User: The target is the CinA C-terminal domain-containing protein from Paenalcaligenes hominis, and the binder is an 85-residue minibinder.
Target sequence: MSTQAQPLINRLFELKLTITTVESCTAGLVASLLSEHPKAGSLLESGLVTYTPESKMDLLGIHPGIFEKYNLTSEKVAHEMAVGAAKLTRATTVIATTGVLDDTAEPEIPAGTVCFAWLYKMGETKPKLFTRTHVFDGSEQDRCQQAALYALTLAAELYEQHVHSKDAKHS
Starting design, our first template: SLPDIIFLFIRPERGVELLKKLLKKIGIDKSEEEVKKILEEAENAEPVESFEELLEKIKEEGEKLKKEGILAFRLNGMYYIVVRK

Predicted starting complex, target first:
């Protein structure tokens, strides 16, 4: 049980969000942390983990041309993962992660780079979607945990700052 | 070494319809009864005790996964449906 994750999970539950995760590098850890809530059945709809471009195309409907133009570790791929997962779930919120947690070097992508997307369904209007990139330090395990906590932290913050605070609350 | 896809669900009864839909999306057509059996086998199995152990188990059962296409595990009240196409 993660002591650091518990306040974040409680905050997301109190915001009345329902969440589906679509993860790559974090391997289901975001969903696993959400599952620790006593009422997780009301918070976590499902988790999806896709590792290869083929699995992302088949499950999420991401067009092959995306992988011709963008690295798997990119905000564009995270964006497309969130959009694809949103079509598969009744959850109001999708959290997507894709990145490089080990020390494998790429010329333009530092080790520890993770790209995120948060998608909030807005009923009949276009969903609100945010993306971020962050580079985490430490071991692969440290980076994975930090990435999962970062995903949950910003899920609450982005909702409060950009989705809930501008609209009529509780209507 | 890794599976193609993992699906994660909290409750087996809520997971049957969704899992069937997700499997069909990736070209795997299972009946409701077959999906229930997958989830029941996971319910009856000894749960794994950590996320790290889950990943190790998936690697250890790679030949079974290759042969059967789907394995199921439990961790912390959640069902992990591991798929190799």
């Amino acid at each position: 049980m993660s002591t650091q994750a518990q306040p974040l999970i409680n905050r997301l539950f109190e915001l009345k969000l329902t969440i589906t995760t679509v993860e790559s590098c974090t391997a289901g850890l975001v969903a696993s942390l959400l599952s620790e809530h006593p009422k997780a059945g009301s918070l976590l709809e499902s988790g999806l983990v896709t590792y290869t471009p083929e699995s992302k195309m088949d499950l999420l409907g991401i067009h092959p041309g995306i992988f011709e133009k963008y690295n798997l570790t990119s905000e564009k791929v995270a964006h497309e993962m969130a959009v694809g997962a949103a079509k598969l779930t009744r959850a109001t919120t999708v959290i997507a992660t894709t990145g490089v947690l080990d020390d494998t070097a790429e010329p333009e992508i530092p080790a520890g780079t993770v790209c995120f997307a948060w998608l909030y369904k807005m009923g009949e209007t276009k969903p609100k979607l945010f993306t971020r990139t962050h580079v985490f330090d430490g071991s692969e395990q440290d980076r994975c945990q930090q990435a999962a906590l970062y995903a949950l932290t910003l899920a609450a913050e982005l909702y409060e700052q950009h989705v809930h605070s501008k609209d009529a609350k509780h209507s | 070494s890794l599976p193609d896809i993992i699906f994660l669900f909290i409750r087996p009864e809520r997971g049957v319809e969704l899992l069937k839909k997700l499997l069909k999306k990736i070209g795997i057509d299972k009946s409701e009864e077959e999906v229930k059996k997958i989830l029941e086998e996971a319910e009856n199995a000894e749960p794994v005790e950590s996320f790290e152990e889950l990943l190790e188990k998936i690697k250890e059962e790679g030949e079974k996964l290759k042969k059967e296409g789907i394995l199921a595990f439990r961790l912390n009240g959640m069902y992990y449906i591991v798929v190799r196409k």
All the structures here, and every effect on binding, come from a prediction model; nothing has been measured in a laboratory. Step 1 makes two mutations: I to A at position 5, in strand 1, and L to M at position 22, in helix 1. What happens?

Expert: The modelled interaction is about as strong as before, so the template stays. I5 lies against the target's S55 and L59, while A5 only grazes V49 and Y51. M22 trades the target's L48 and L88 for L59. Backbone pairing with V49 also passes from binder residue 6 to residue 7. Perhaps these shifts offset the apolar bulk lost at position 5, but the pair can't be separated.

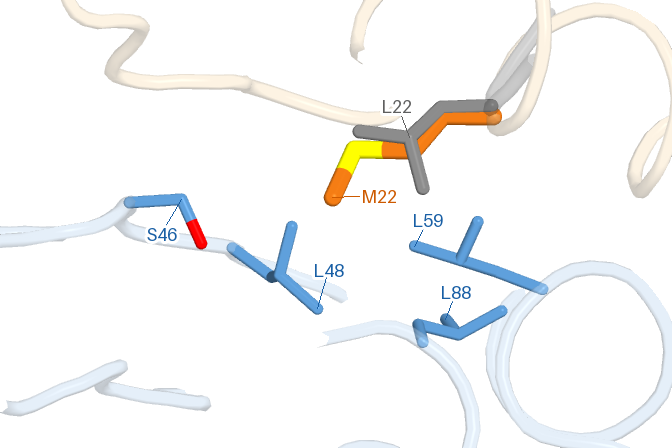
L to M at position 22, with the old side chain gray, the new one orange and the target's S46, L48, L59 and L88 blue. Here and below, any dashes link polar atoms that lie close in one sampled model; the text follows the consensus of the predictions, so the two can differ.

User: Step 2 stays in strand 1: I to V at position 6 and F to Y at position 7.

Expert: This version outperforms the template in silico and replaces it. I6 had paired with the target's V49 through its backbone; V6 makes only light contacts with V49, T50, S55 and L59. Y7 takes over the V49 pairing, where F7 had touched L48 and L59. The binder shifts as a whole: D4 gains an H-bond to S55 and F9 pairs with G47, though I5 loses S55 and L59. The new strand pairing may be what helps, but neither mutation can claim the credit alone.

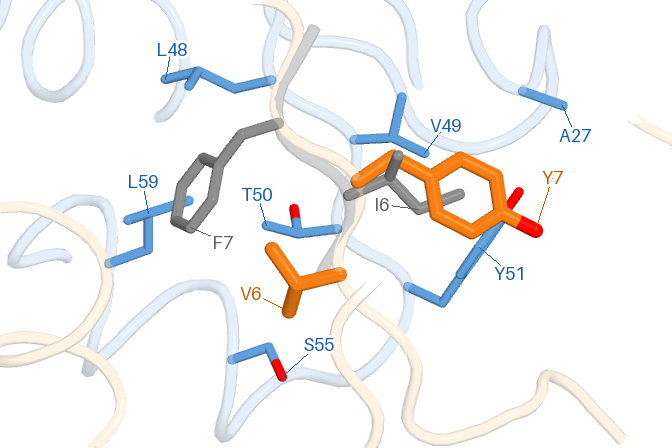
I to V at position 6 and F to Y at position 7, near the target's A27, L48, V49, T50, Y51, S55 and L59.

User: Step 3 is a single mutation in a loop: N to R at position 76.

Expert: It comes out behind in the prediction, and the template is kept. N76 H-bonds to the target's S35 and also touches E36. R76 H-bonds to S32 instead and forms a salt bridge with E36. The likely lesson is that a new charge pair doesn't repay the loss of a small polar side chain's fit against S35.

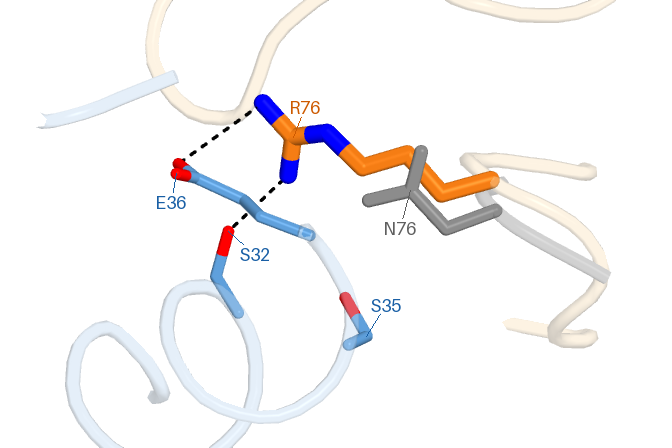
N to R at position 76, beside the target's S32, S35 and E36.

User: Step 4 combines four: L to I at position 2 and P to L at position 3, both in the leading loop, V to E at position 6, and L to M at position 22.

Expert: The result is expected to be a weaker binder, so the template holds. L2 loses its contact with the target's Y51, and residue 3 loses its light touch on Y51 and T52. E6 swaps light, mostly apolar contacts for an H-bond to T52, while M22 keeps L48 and adds L59. The binder shifts again, and Y7 gives up its pairing with V49. A charge placed in strand 1 is a plausible culprit, but four mutations arrived together.

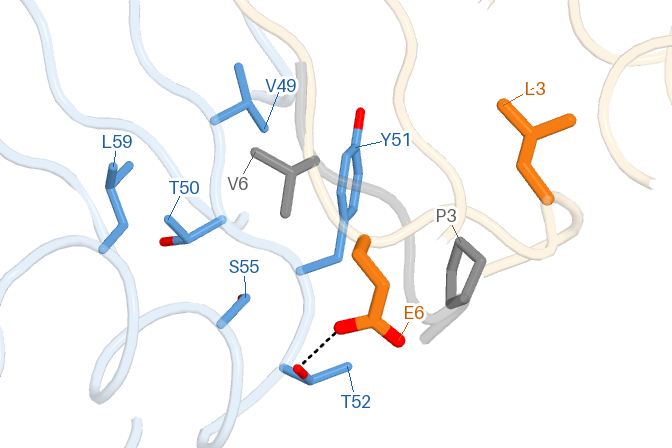
P to L at position 3 and V to E at position 6, near the target's V49, T50, Y51, T52, S55 and L59.

User: Step 5: F to I at position 9, in strand 1.

Expert: The modelled interaction gets stronger, and I9 joins the template. F9 touches the target's A31, S32 and G47; I9 keeps only G47, along with the backbone pairing there. Fewer contacts don't explain a gain. A smaller apolar side chain may simply suit the small residues here better, and since this mutation is alone, the credit is its own.

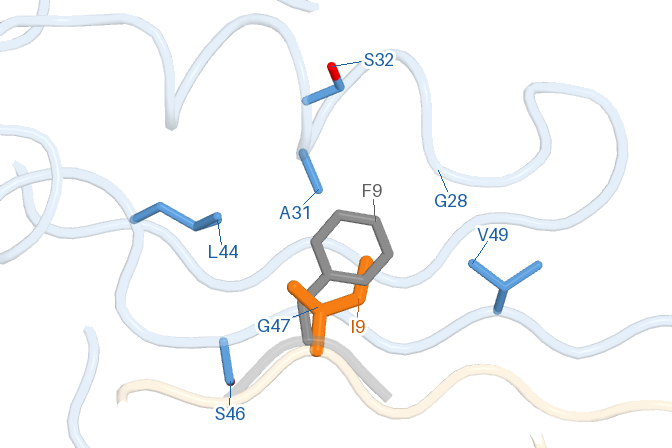
F to I at position 9, near the target's G28, A31, S32, L44, S46, G47 and V49.

User: Step 6: R to K at position 11, in a loop, with M to F at position 78, in strand 3.

Expert: There is no real change in the prediction, and the template stands. K11 reproduces what R11 does: a side-chain H-bond to the backbone of the target's G41 and a salt bridge with E45. F78 reaches S35 and A40 as well as the L44 that M78 touches, while N76 loses E36. The larger aromatic ring finds more surface, yet brings no predicted gain here.

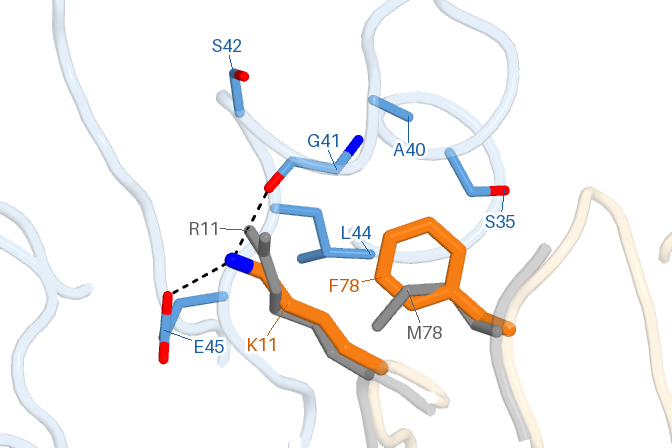
R to K at position 11 and M to F at position 78, near the target's S35, A40, G41, S42, L44 and E45.

User: Step 7 changes four loop residues: P to F at position 3, D to M at position 4, R to Y at position 11, and K to R at position 85.

Expert: This one underperforms in silico by a wide margin, so the template is unchanged. F3 finds no steady contact. M4 loses D4's H-bonds to the target's T52 and S55, and Y11 loses the salt bridge with E45, keeping only G41. R85 preserves the salt bridge with D58. Replacing polar or charged side chains with bulky, less polar ones may be costly, but the damage can't be assigned to any one position.

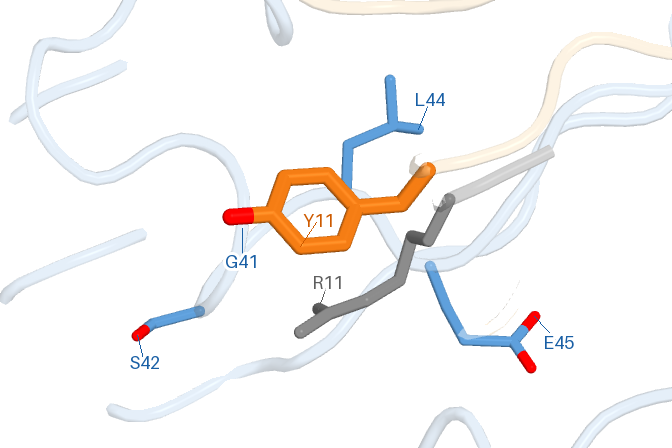
R to Y at position 11, near the target's G41, S42, L44 and E45.

User: Step 8 takes R to K at position 11 by itself.

Expert: The two versions are predicted to bind about equally well, and the template keeps R11. Every contact survives: the H-bond to the backbone of the target's G41, the touch on G41 and E45, and the salt bridge with E45. Both side chains are long and positively charged, which probably explains the tie.

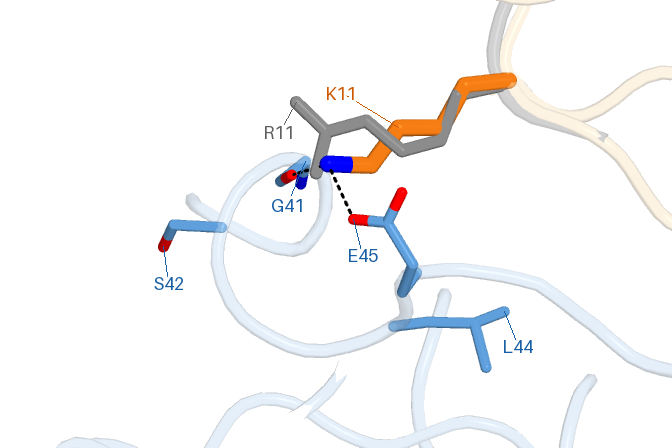
R to K at position 11, near the target's G41, S42, L44 and E45.

User: Step 9 removes the charge there: R to Q at position 11.

Expert: Again the prediction barely moves, and R11 remains in the template. Q11 loses the salt bridge with the target's E45, but its side chain H-bonds to the backbone of both G41 and L44. The extra H-bond may make up for the missing charge.

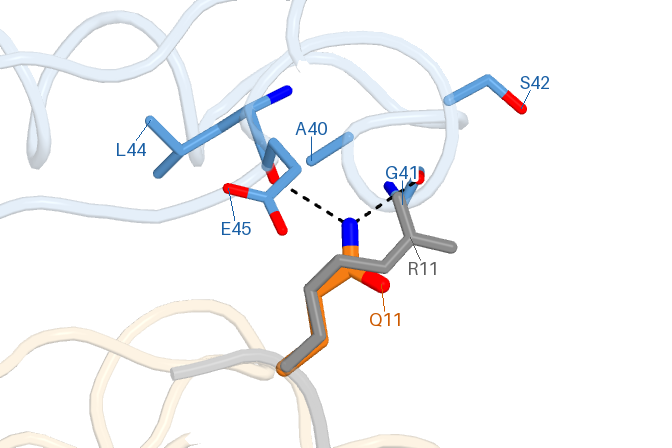
R to Q at position 11, near the target's A40, G41, S42, L44 and E45.

User: Step 10 has four mutations: Y to I at position 7, L to F at position 8, F to H at position 51, in helix 3, and M to F at position 78.

Expert: The combination comes out ahead in the prediction and becomes the template. I7 keeps Y7's pairing and contact with the target's V49. F8 settles against L48 and L59, which L8 only brushed. H51 still touches A27, G28, L29 and S32, and its side chain adds H-bonds to the backbone of A27 and L29. F78 again covers S35, A40 and L44. D4 loses its H-bonds to T52 and S55, but P3 and I5 now meet Y51. Better apolar cover at position 8 and new polar contacts at 51 may both help, though the shares are unknown.

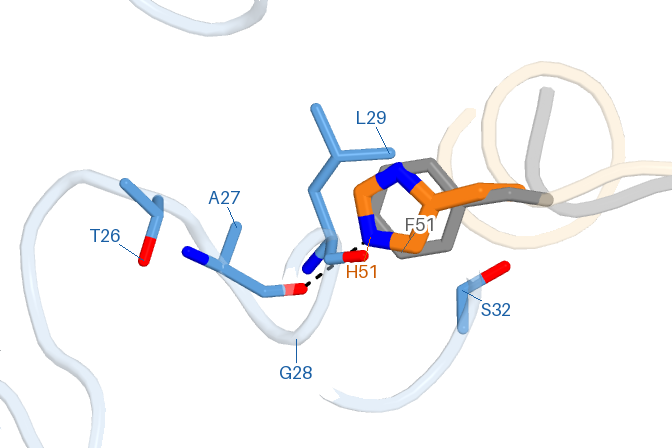
F to H at position 51, near the target's T26, A27, G28, L29 and S32.

User: Step 11 trims position 7 from I to V.

Expert: The predicted strength is essentially the same, so the template keeps I7. V7 has the same backbone pairing and the same contact with the target's V49. Both side chains are apolar and branched, so the small loss of size seems not to matter.

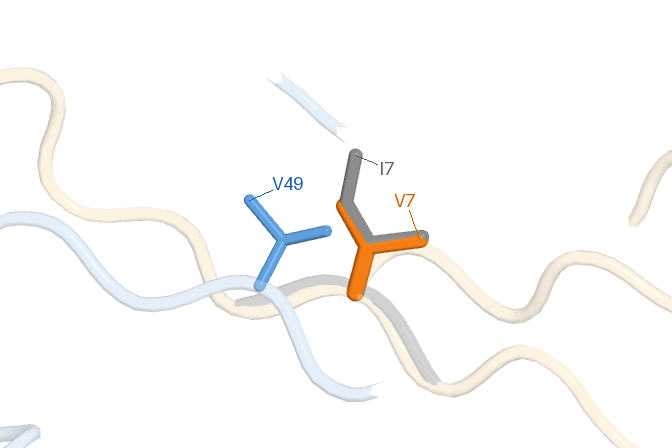
I to V at position 7, beside the target's V49.

User: Step 12: R to H at position 11, L to Q at position 22, K to R at position 25, in helix 1, and N to D at position 76.

Expert: The set matches the template in the prediction without beating it, and none is adopted. H11 keeps only the target's G41, and Q22 touches L48 and L59 lightly. R25 holds K25's contacts with L59 and L88. D76 retains the H-bond to S35 but places a negative charge near E36. The contacts kept at 25 and 76 may cushion the losses.

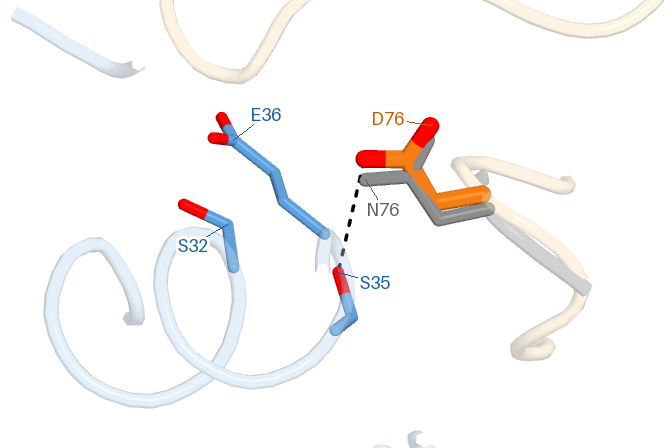
N to D at position 76, near the target's S32, S35 and E36.

User: Step 13: L to I at position 75, in strand 2.

Expert: It makes no appreciable difference in the prediction, and L75 stays in the template. L75 only skims the target's S32, and I75 doesn't reach it steadily. L55 in helix 3 also loses A27. A residue with so little contact probably has little to lose.

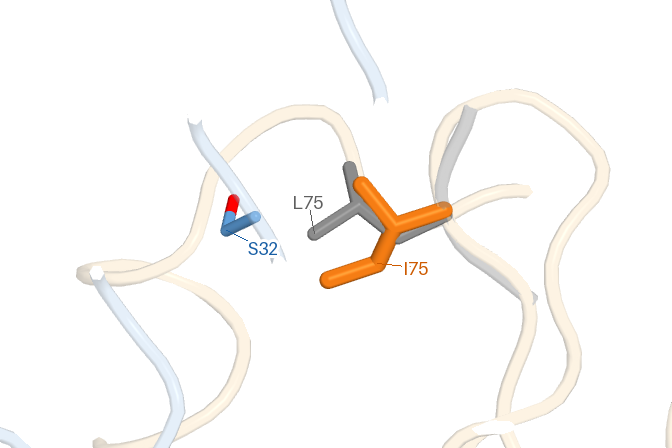
L to I at position 75, near the target's S32.

User: Step 14: K to L at position 85, in the closing loop.

Expert: Predicted binding holds level, and the template retains K85. The salt bridge with the target's D58 disappears, and L85 rests against S55 instead. On this evidence the charge pair adds little overall, perhaps because the new contact compensates.

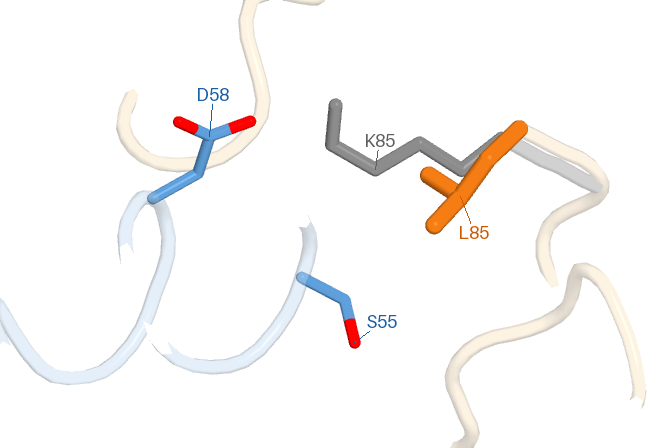
K to L at position 85, near the target's S55 and D58.

User: Step 15: I to V at position 5, I to Q at position 7, L to I at position 22, and L to F at position 55.

Expert: The modelled interaction gets weaker, so the template survives. V5 and F55 touch the target's Y51 and A27 only lightly, and I22 swaps L48 for L59. Q7 keeps its pairing and contact with V49. H51 gains an H-bond to S32 but loses the one to the backbone of L29. A polar side chain against apolar V49 may hurt, since V at position 7 was harmless, but the four aren't separated.

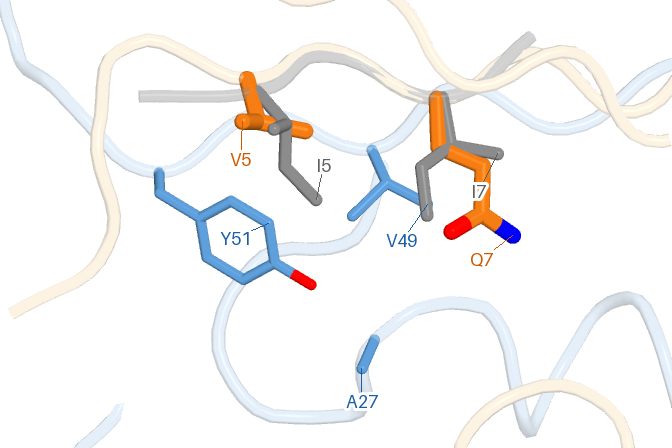
I to V at position 5 and I to Q at position 7, near the target's A27, V49 and Y51.

User: Step 16: L to Q at position 22 alone.

Expert: The prediction shows no clear difference, and the template stays as it is. L22 lies against the target's L48; Q22 touches L48 and L59 only faintly, while V6 loses T50 and R11 loses G41. The contacts suggest a loss that the prediction doesn't show, so they don't explain the tie.

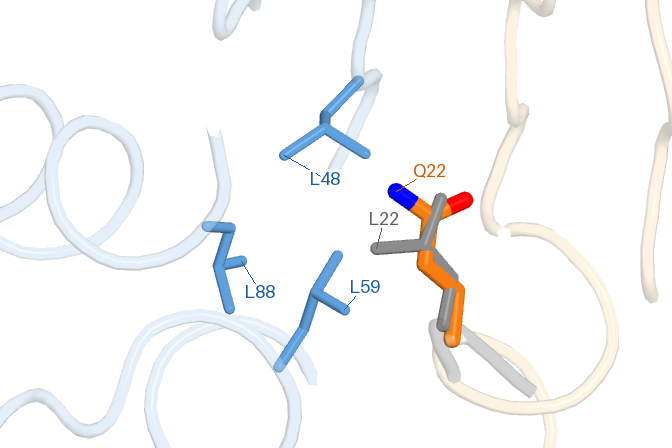
L to Q at position 22, near the target's L48, L59 and L88.

User: Which design is best overall, and what does this target want from a binder?

Expert: The best is the template set at step 10, which is expected to be a far stronger binder than the starting design.
Final design: SLPDIVIFIIRPERGVELLKKLLKKIGIDKSEEEVKKILEEAENAEPVESHEELLEKIKEEGEKLKKEGILAFRLNGFYYIVVRK

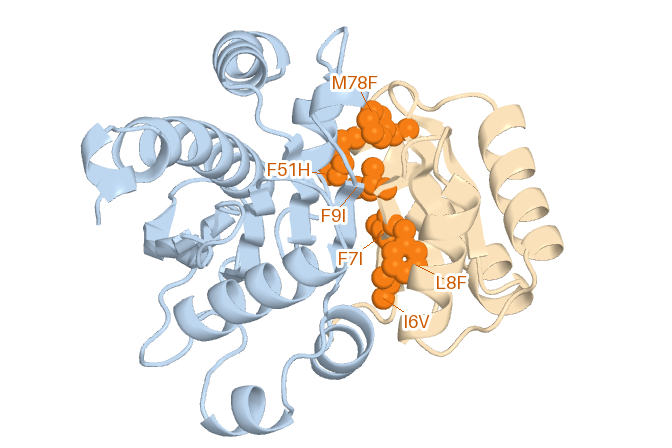
The whole complex, target pale blue and binder pale orange, with side chains that differ from the start as orange spheres.

The predictions favor a binder whose strand 1 pairs with the target's strand at G47 and V49. Position 7 wants a branched apolar side chain, I or V; Q appeared only in a weaker group. Position 9 favors I over F, the clearest single gain. F at position 8, against L48 and L59, H at 51, by A27 and L29, and F at 78, by S35, A40 and L44, belong to the best design, but they arrived together, and F78 brought no gain when paired with K11.

Near S35, position 76 suits a small polar side chain: N works, D is tolerated within a group, and R is worse. Position 11 accepts R, K or Q by G41, so its charge isn't essential. Positions 22 and 85 are forgiving too: Q replaces L, and L replaces K, without a predicted loss.

What to avoid is a long charged side chain at 76 and, with less certainty, a charge at position 6 or the bulky loop replacements of step 7.